# Fitting an antibody to a charged, helical surface

The site on barrier-to-autointegration factor B-like, from Haliotis, mixes acids and lysines with tyrosine and leucine side chains on helices and loops. An antibody Fv must cover the greasy parts without stranding the charges. All structures and binding outcomes here come from computation, not measurement.

Target sequence: MAGQREPNDPTTSQKHENFGTNSMKGKLVTALPGIGDTYGANLKKNGYEMASQVLGQFLVLKTNEEDFALWLYKTAKVDEHNAKKCYKALKEWYDRFG

Starting Fv: VH: QVQLQQWGAGLLKPSETLSLTCGVYGETSFLDVWSWVRQPPGKRLEWIGEIVGSVYTDYHPSLKSRVTISLDMSKNQFSLNLTSVTAADTAVYFCARGNMSEGATFDPWGQGTLVTVSS VL: DIQMTQSPSFVSASVGDRVTITCRASQGIDDAVAWYQQKPGKAPKLVIYAASNLESGVPSRFSGSGSGTEFTLTISSLQPEDFATYYCQHRSDPPSFGQGTKLEIK

Predicted structure:
């Protein structure tokens, strides 16, 4: 009989539940703090319609704040203040679930 | 406070390269947007392009093939090169800082440099 | 591109007059509109940012209003130093300026 997975592993169980209940699933980029209709439209023009796609770019940039803020400016002309809001929200998500 | 002061040659012949430099004095941020704007005589202001973070550039589509903007972090200077000038490039050229957090404004501006391309 | 159209192109007015200049965007925009004053031979000077906020050091007789597609700059009591050309500007990609309104002394 093959061994069972560890019962009640909080880390494994949390990852499964958080993945299934992650606030990023199905959300447009405008759900991200600092990303309103104008910035969201600019992101969409460049292929970033979903919040999860912006999270992906955040991870590709190794969660570096300056690089992420520069990417938001390059891609959608997001100002520094709003880029920091977006970064903070994604960083809090990453620290909790990543 | 930031202050901008610009310099460069103001009289060119057709086909030459316009080259202007803007010195940046005061406190700056890595994400400051350093811009060039021009104003042909009697006409509206025209945005030329910008540089951010020393490597990201963006240029007006009508000028993109002829323009280069560079930033020298060690000297706190940024520059404009516009190749193959014609009489249509005659204008006052301004450097400016873009302040995107206040509705995408330009403040401060350099003093301006009249560039005349002879016919 | 978003086009910014100013009206009128010229205003002839006297000291003490109230003047209103209008800027219209070709598409709906947020309140991301700035107004600049430019005197001959000088760089533009920021007067109003984000449609209605007065830049530091600008006299309180200047005010701005509007949202969406129509924006105004108002000078409540014209002074001799206010005769200049005024430009609106919107953060588009690329950034765009209105064609200007020249305010001349009558």
């Amino acid at each position: 009989m093959a061994g069972q997975r560890e019962p009640n592993d909080p880390t494994t169980s949390q990852k499964h539940e958080n993945f299934g209940t992650n606030s990023m699933k199905g959300k447009l980029v405008t759900a991200l703090p600092g990303i309103g209709d104008t910035y969201g439209a600019n992101l969409k023009k460049n292929g970033y319609e979903m919040a999860s796609q912006v999270l992906g770019q955040f991870l590709v940039l190794k969660t570096n704040e300056e690089d992420f803020a520069l990417w938001l400016y390059k891609t959608a002309k997001v100002d520094e203040h709003n880029a920091k809001k977006c970064y903070k929200a994604l960083k809090e998500w990453y620290d909790r679930f990543g | 406070q930031v202050q901008l002061q610009q310099w460069g040659a103001g009289l060119l012949k057709p086909s030459e390269t316009l080259s202007l430099t803007c010195g940046v004095y005061g406190e700056t941020s890595f994400l400051d947007v350093w811009s060039w704007v021009r104003q042909p005589p009697g006409k509206r202001l025209e945005w030329i392009g910008e540089i951010v973070g020393s490597v990201y550039t963006d240029y007006h589509p009508s000028l993109k093939s002829r323009v280069t903007i560079s930033l020298d972090m060690s000297k706190n200077q940024f520059s404009l090169n516009l190749t193959s000038v014609t009489a249509a490039d005659t204008a006052v050229y301004f450097c400016a800082r873009g302040n995107m957090s206040e509705g995408a404004t330009f403040d401060p501006w350099g003093q301006g440099t009249l560039v005349t391309v002879s016919s | 591109d978003i086009q910014m159209t100013q009206s009128p192109s010229f205003v002839s007015a006297s000291v003490g007059d109230r003047v209103t200049i209008t800027c219209r965007a070709s598409q709906g925009i947020d309140d991301a509109v700035a107004w600049y004053q430019q005197k001959p031979g000088k760089a533009p000077k920021l007067v109003i940012y984000a449609a209605s906020n007065l830049e530091s050091g600008v006299p309180s007789r200047f005010s701005g209003s509007g949202s969406g597609t129509e924006f105004t700059l108002t000078i409540s009591s014209l002074q001799p130093e206010d005769f200049a050309t005024y430009y609106c500007q919107h953060r588009s990609d690329p950034p765009s300026f209105g064609q200007g309104t020249k305010l001349e002394i009558k």

Numbering is sequential along each chain. Each mutant is compared with the parent sequence, meaning the best design so far, and its swaps carry forward only if it becomes the new parent.

## The heavy-chain loops and their neighbors

What does heavy-chain M100R do in CDR-H3?

Prediction: The swap is computed to be unfavorable. Met100 packs against target Tyr73 and Asp79. Arginine might seem a natural partner for that acid, but the mutant has no reliable pose from which to read an explanation.

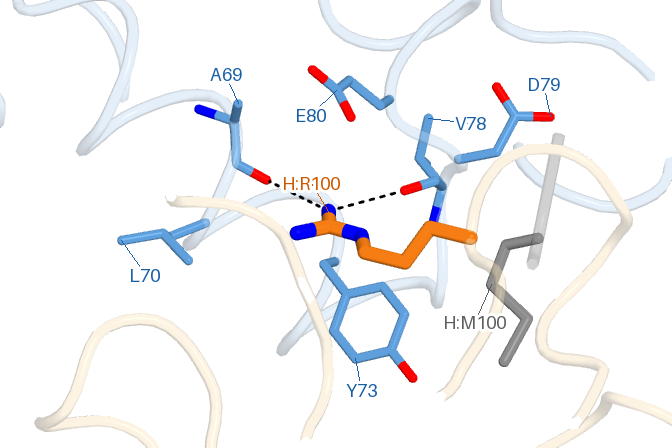
Heavy-chain M100R near target Tyr73, Asp79 and Glu80, with the old side chain gray, the new one orange and target residues blue. Each close-up shows one of several predicted models, with close polar atoms joined by dashes; the description keeps to bonds found in a majority of the models.

What about heavy-chain L31R with light-chain A32L + R91H + S92V?

Prediction: This mutant scores above the parent sequence and replaces it. Heavy-chain Arg31 trades leucine's packing on target Ala69, Leu70 and Glu80 for contact with Glu66 and a salt bridge to Glu80. Light-chain Leu32 newly covers target Thr38 and Tyr39, Val92 reaches Thr38, and His91 gives up arginine's hydrogen bond to the Lys77 backbone. The pose shifts, letting CDR-H3 form backbone hydrogen bonds with target Glu80 and His81. No single swap can claim the gain.

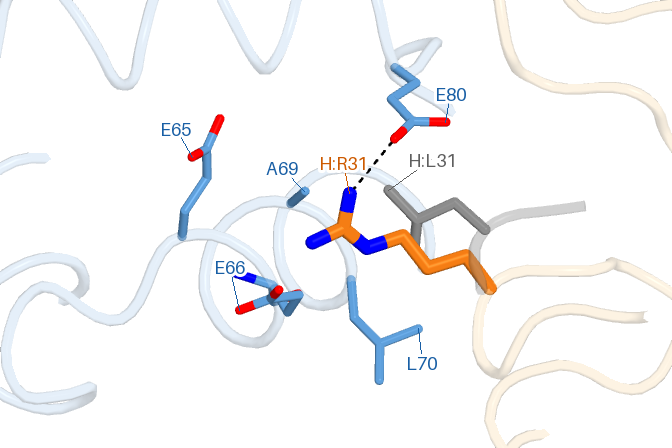
Heavy-chain L31R near target Glu66, Leu70 and Glu80.

How does heavy-chain Y56R fare in CDR-H2?

Prediction: Binding is predicted to be weaker. Like tyrosine, arginine packs on target Lys74 and hydrogen-bonds to its backbone, but heavy-chain Val52 loses target Leu70. A neutral ring probably suits the lysine better than another positive charge.

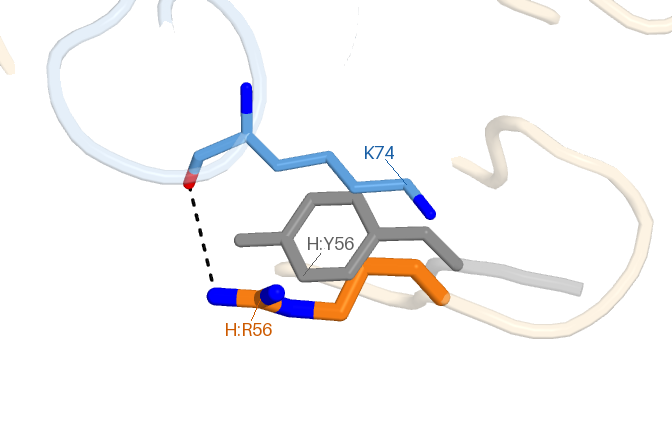
Heavy-chain Y56R beside target Lys74.

Does heavy-chain S101V matter?

Prediction: The mutant scores level with the parent sequence, which stays. Both residues bond to target His81 backbone to backbone, which likely explains why the side chain matters little.

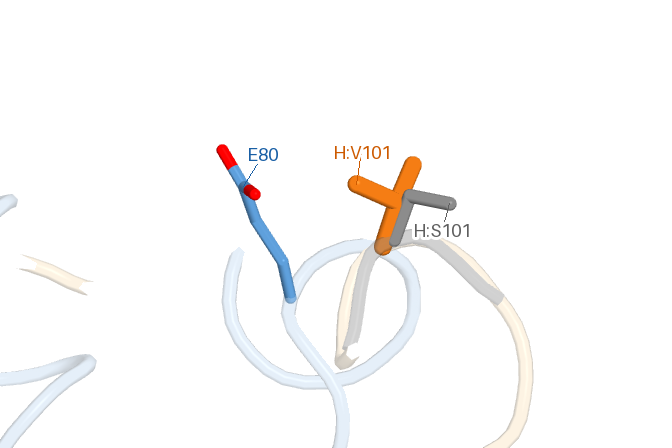
Heavy-chain S101V near target Glu80, with the old binder laid onto the new pose.

## Polar contacts at target Thr38 and Lys77

What follows from heavy-chain V33M + S101R with light-chain D30W + D93E?

Prediction: The combination scores far below the parent sequence. There, heavy-chain Val33 and Ser101 meet target Tyr73 and His81, while light-chain Asp30 and Asp93 meet Thr38 and Lys77. Every replacement is larger, so crowding is possible, but no dependable pose emerges and the blame cannot be divided.

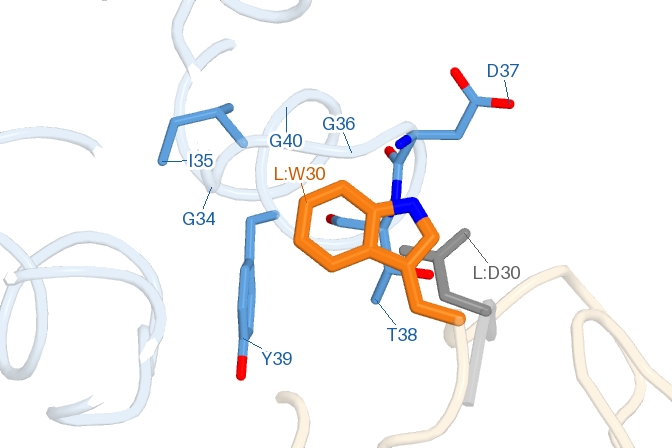
Light-chain D30W near target Asp37, Thr38 and Tyr39, with the mutant laid onto the parent's pose.

What does light-chain D30A do in CDR-L1?

Prediction: It is expected to hurt. Asp30 hydrogen-bonds to the side chain and backbone of target Thr38, whereas alanine only grazes Thr38 and Ala2. CDR-H3 also loses hold of target His81. The hydrogen bonds seem worth more than relief from the like charge of target Asp37.

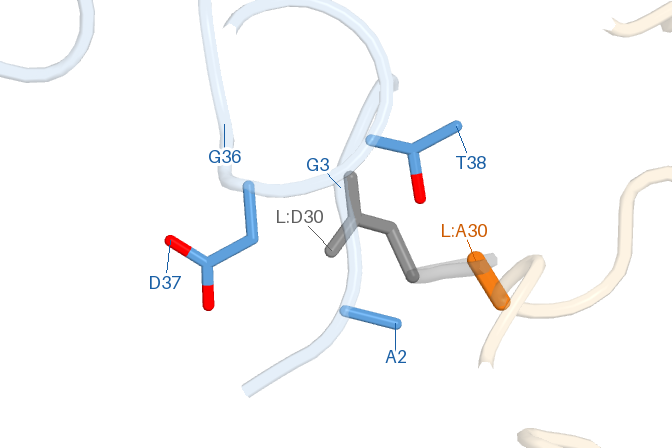
Light-chain D30A near target Ala2, Asp37 and Thr38.

And heavy-chain E50H in CDR-H2?

Prediction: Predicted binding is far weaker. Glu50 packs against and hydrogen-bonds to target Tyr73 while forming a salt bridge with Lys77. The mutant cannot be placed with confidence, plausibly because histidine cannot fill the carboxylate's double role.

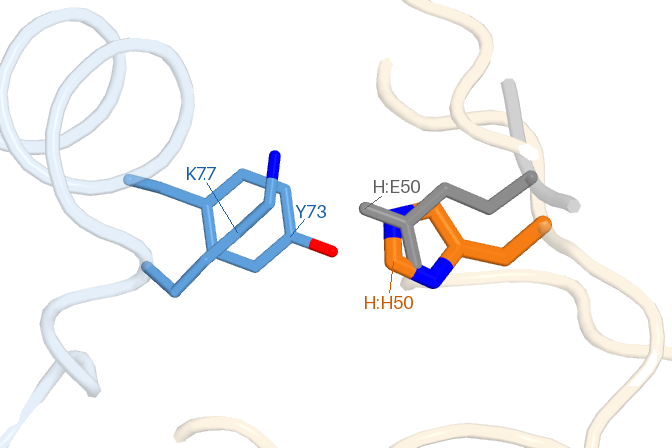
Heavy-chain E50H beside target Tyr73 and Lys77.

How does light-chain I29H compare?

Prediction: It scores below the parent sequence. Histidine packs on target Thr38, which isoleucine only brushes, but light-chain Gly28 loses its hydrogen bond to that threonine. The heavy chain gains packing on target Glu66 and Glu80, yet loses His81 and brings Arg31 near the like charge of Lys84. The polar ring may disturb how the Fv sits.

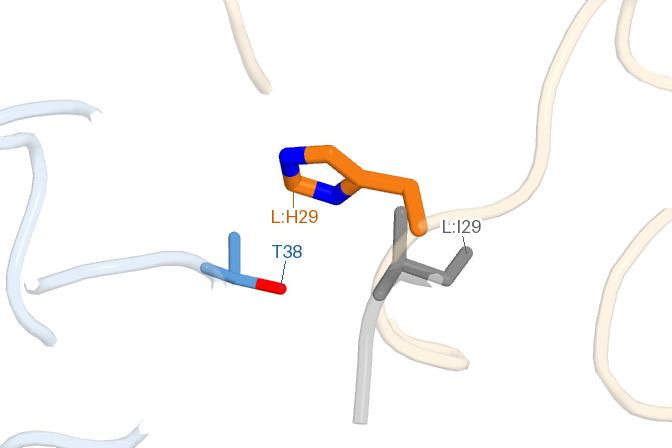
Light-chain I29H beside target Thr38.

## CDR-H3 and the target's acidic patch

What comes of heavy-chain R31L + M100Y + E102R with light-chain H91S?

Prediction: Together they are computed to be unfavorable. Heavy-chain Tyr100 adds packing on target Asp79 and Glu80, but Leu31 exchanges Glu66 and the Glu80 salt bridge for Leu70. Heavy-chain Arg102 and Ser101 let go of target His81, and light-chain Ser91 loses a faint contact with Lys77. The losses appear to outweigh the added packing, though no swap is isolated.

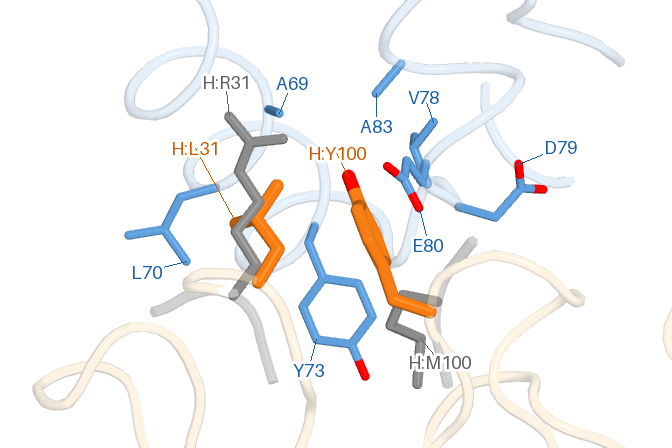
Heavy-chain M100Y and R31L near target Leu70, Tyr73, Asp79 and Glu80.

What does heavy-chain M100R do in the present parent sequence?

Prediction: This time the mutant is predicted to bind more tightly, and it becomes the parent. Arg100 keeps methionine's contact with target Tyr73 and its backbone bond to Glu80, adding packing and a salt bridge to Glu80. Light-chain Asp93 also gains a salt bridge to target Lys45. The earlier shift in pose probably lets a large side chain reach both Tyr73 and Glu80, so the same swap can fare differently in a new setting.

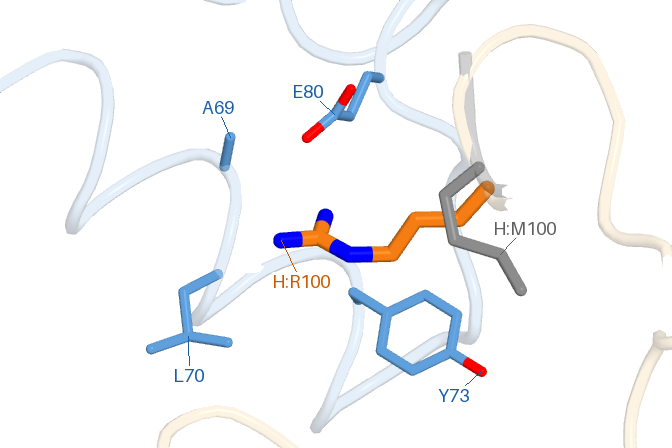
Heavy-chain M100R near target Tyr73 and Glu80.

What about a single added methyl group, heavy-chain G103A?

Prediction: The swap is expected to hurt. The Gly103 backbone hydrogen-bonds to target Asp79, which alanine scarcely reaches. The loop may need glycine's small size or flexibility to make that bond.

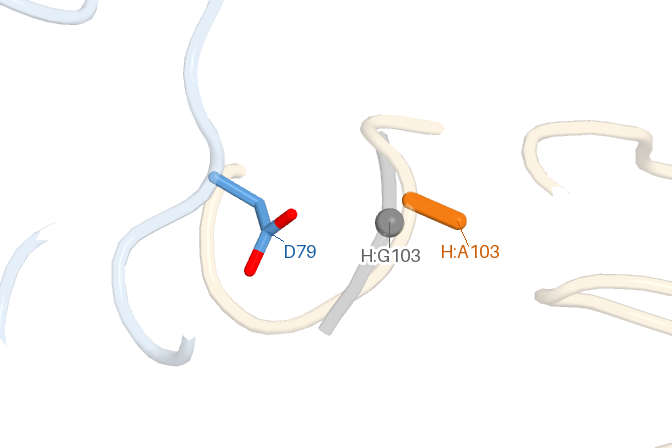
Heavy-chain G103A beside target Asp79.

## The light-chain edge

What happens on reversing an earlier swap with light-chain V92S?

Prediction: Binding is predicted to be weaker. Valine packs on target Thr38, while serine only skims Thr38, Asn42 and Lys77. Light-chain His91 trades its hydrogen bond to target Tyr73 for packing on Tyr39, and Asp93 loses its bridge to Lys45. Valine's nonpolar bulk likely steadies CDR-L3.

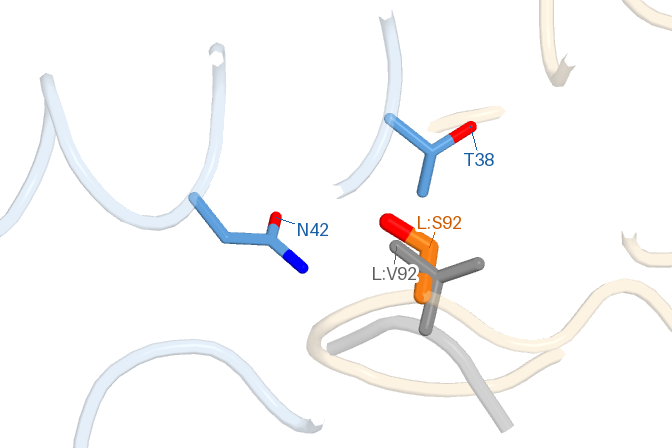
Light-chain V92S near target Thr38 and Asn42.

Does light-chain I29L change anything?

Prediction: Predicted binding is essentially unchanged, and Ile29 stays. Both isomers lie just within reach of target Thr38. Taken with the histidine mutant, this suggests an aliphatic side chain serves mainly to support the loop.

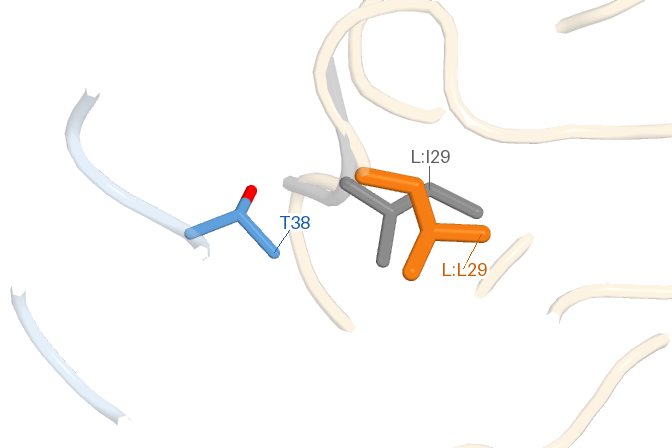
Light-chain I29L beside target Thr38.

What does light-chain H91S do alone?

Prediction: It is computed to be neutral, so the parent sequence stands. In this parent His91 hydrogen-bonds to target Tyr73 and packs on Lys77, while serine keeps only a glancing contact with Lys77. The contacts do not explain why this costs so little.

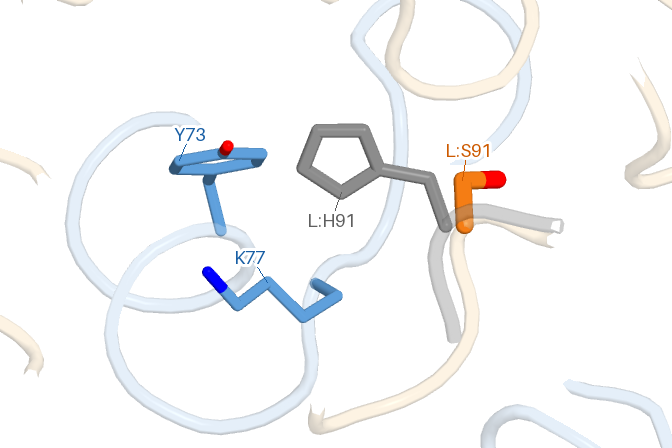
Light-chain H91S near target Tyr73 and Lys77.

## Around target Tyr73

How does heavy-chain G53F + D58N + E102Y fare?

Prediction: The mutant is predicted to bind far more weakly. Phe53 and Tyr102 turn light contacts into packing on target Leu70 and His81, but Asn58 gives up the salt bridge to Lys77. The pose shifts, separating heavy-chain Val52 from target Leu70 and breaking Gly103's bond to Asp79. Either the lost charge or the added bulk could be responsible.

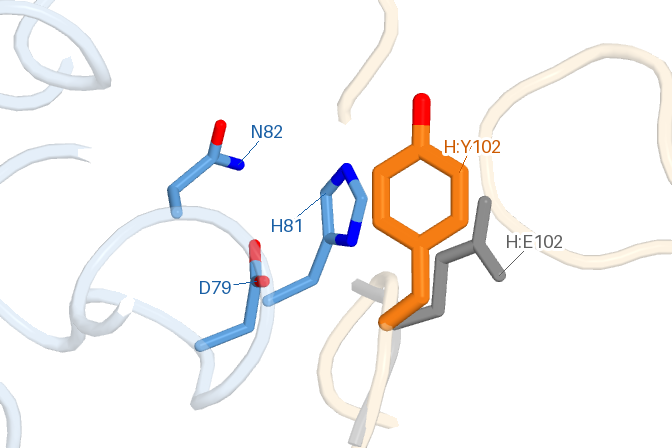
Heavy-chain E102Y near target Asp79, His81 and Asn82.

What is the effect of heavy-chain A104V in CDR-H3?

Prediction: It is expected to help, and the mutant becomes the parent sequence. Alanine has no lasting contact with the target, whereas valine packs on Tyr73. Its extra methyl groups probably fill space beside the ring.

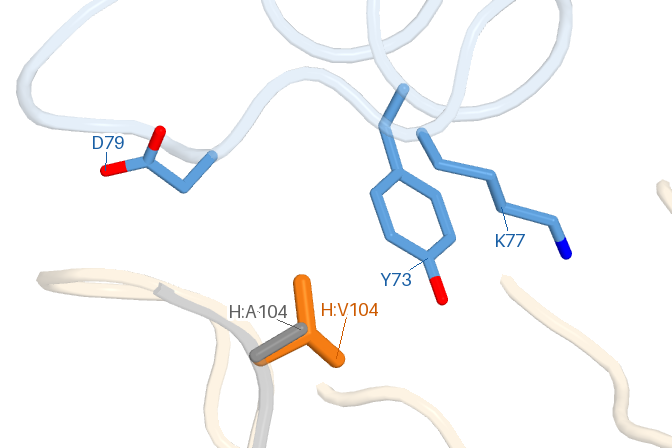
Heavy-chain A104V near target Tyr73, Lys77 and Asp79.

What about heavy-chain G98V with light-chain P94I + P95A?

Prediction: The set is computed to be favorable and is carried forward. None of the old residues contacts the target steadily, and of the new ones only Val98 grazes Tyr73. Heavy-chain Arg31 and Val52 gain packing on target Leu70 and Lys74, respectively, and light-chain His91 on Lys77. Meanwhile heavy-chain Tyr56 leaves Leu70 and light-chain Gly28 loses its bond to Thr38. The benefit may come indirectly from reshaped loops, with no swap singled out.

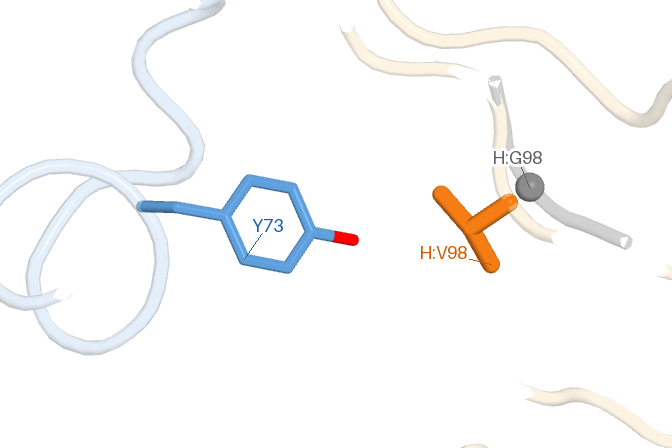
Heavy-chain G98V near target Tyr73.

How does heavy-chain R100Y compare?

Prediction: It scores about the same as the parent sequence, so Arg100 remains. Tyrosine keeps the packing on target Tyr73 and Glu80 and the backbone bond, but cannot form the salt bridge. Heavy-chain Arg31 also loses its bridge to target Glu66 and its contact with Leu70. Size and reach may matter more than charge at position 100.

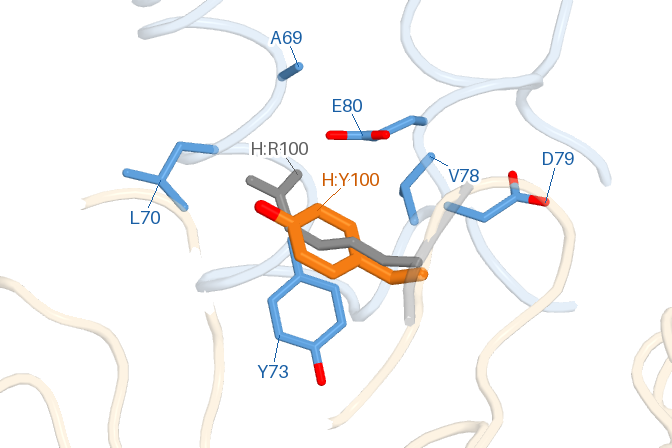
Heavy-chain R100Y near target Tyr73, Asp79 and Glu80.

## What this target asks of a binder

The best design has a confidently modelled interface and is predicted to bind far more tightly than the starting Fv. It carries heavy-chain L31R + G98V + M100R + A104V and light-chain A32L + R91H + S92V + P94I + P95A.

Final Fv: VH: QVQLQQWGAGLLKPSETLSLTCGVYGETSFRDVWSWVRQPPGKRLEWIGEIVGSVYTDYHPSLKSRVTISLDMSKNQFSLNLTSVTAADTAVYFCARVNRSEGVTFDPWGQGTLVTVSS VL: DIQMTQSPSFVSASVGDRVTITCRASQGIDDLVAWYQQKPGKAPKLVIYAASNLESGVPSRFSGSGSGTEFTLTISSLQPEDFATYYCQHHVDIASFGQGTKLEIK

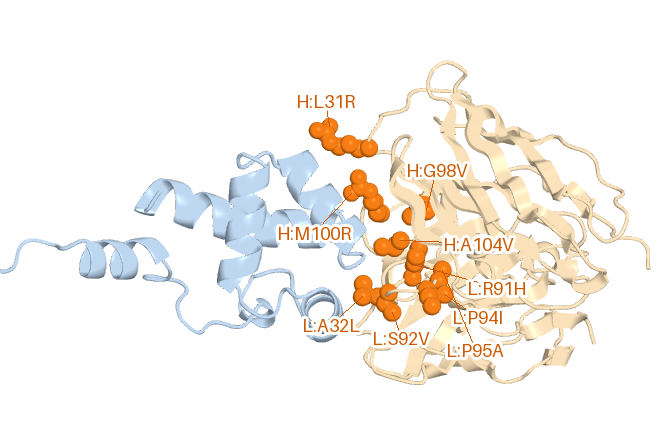
The final complex, with the target pale blue, the binder pale orange and side chains that differ from the start as orange spheres.

The predictions favor surrounding target Tyr73 with compact nonpolar side chains at heavy-chain 33 and 104, plus a large arginine or tyrosine at 100 that also reaches Glu80. They favor acids facing target Lys77, most clearly heavy-chain Glu50, with Asp58 alongside. Heavy-chain Tyr56 suits target Lys74, and Arg31 ends up paired with Glu66 and Asp67, although its contribution is never isolated.

CDR-H3 meets target Asp79 through His81 largely with its backbone, which favors glycine at 103 and tolerates serine or valine at 101. On the light chain, the favored arrangement around target Thr38 is a hydrogen-bonding Asp30, nonpolar Leu32 and Val92, and an aliphatic residue at 29.

The predictions argue against a positive side chain beside target Lys74, removing the acid at heavy-chain 50 or light-chain 30, and accepting extra packing at the cost of established hydrogen bonds and salt bridges.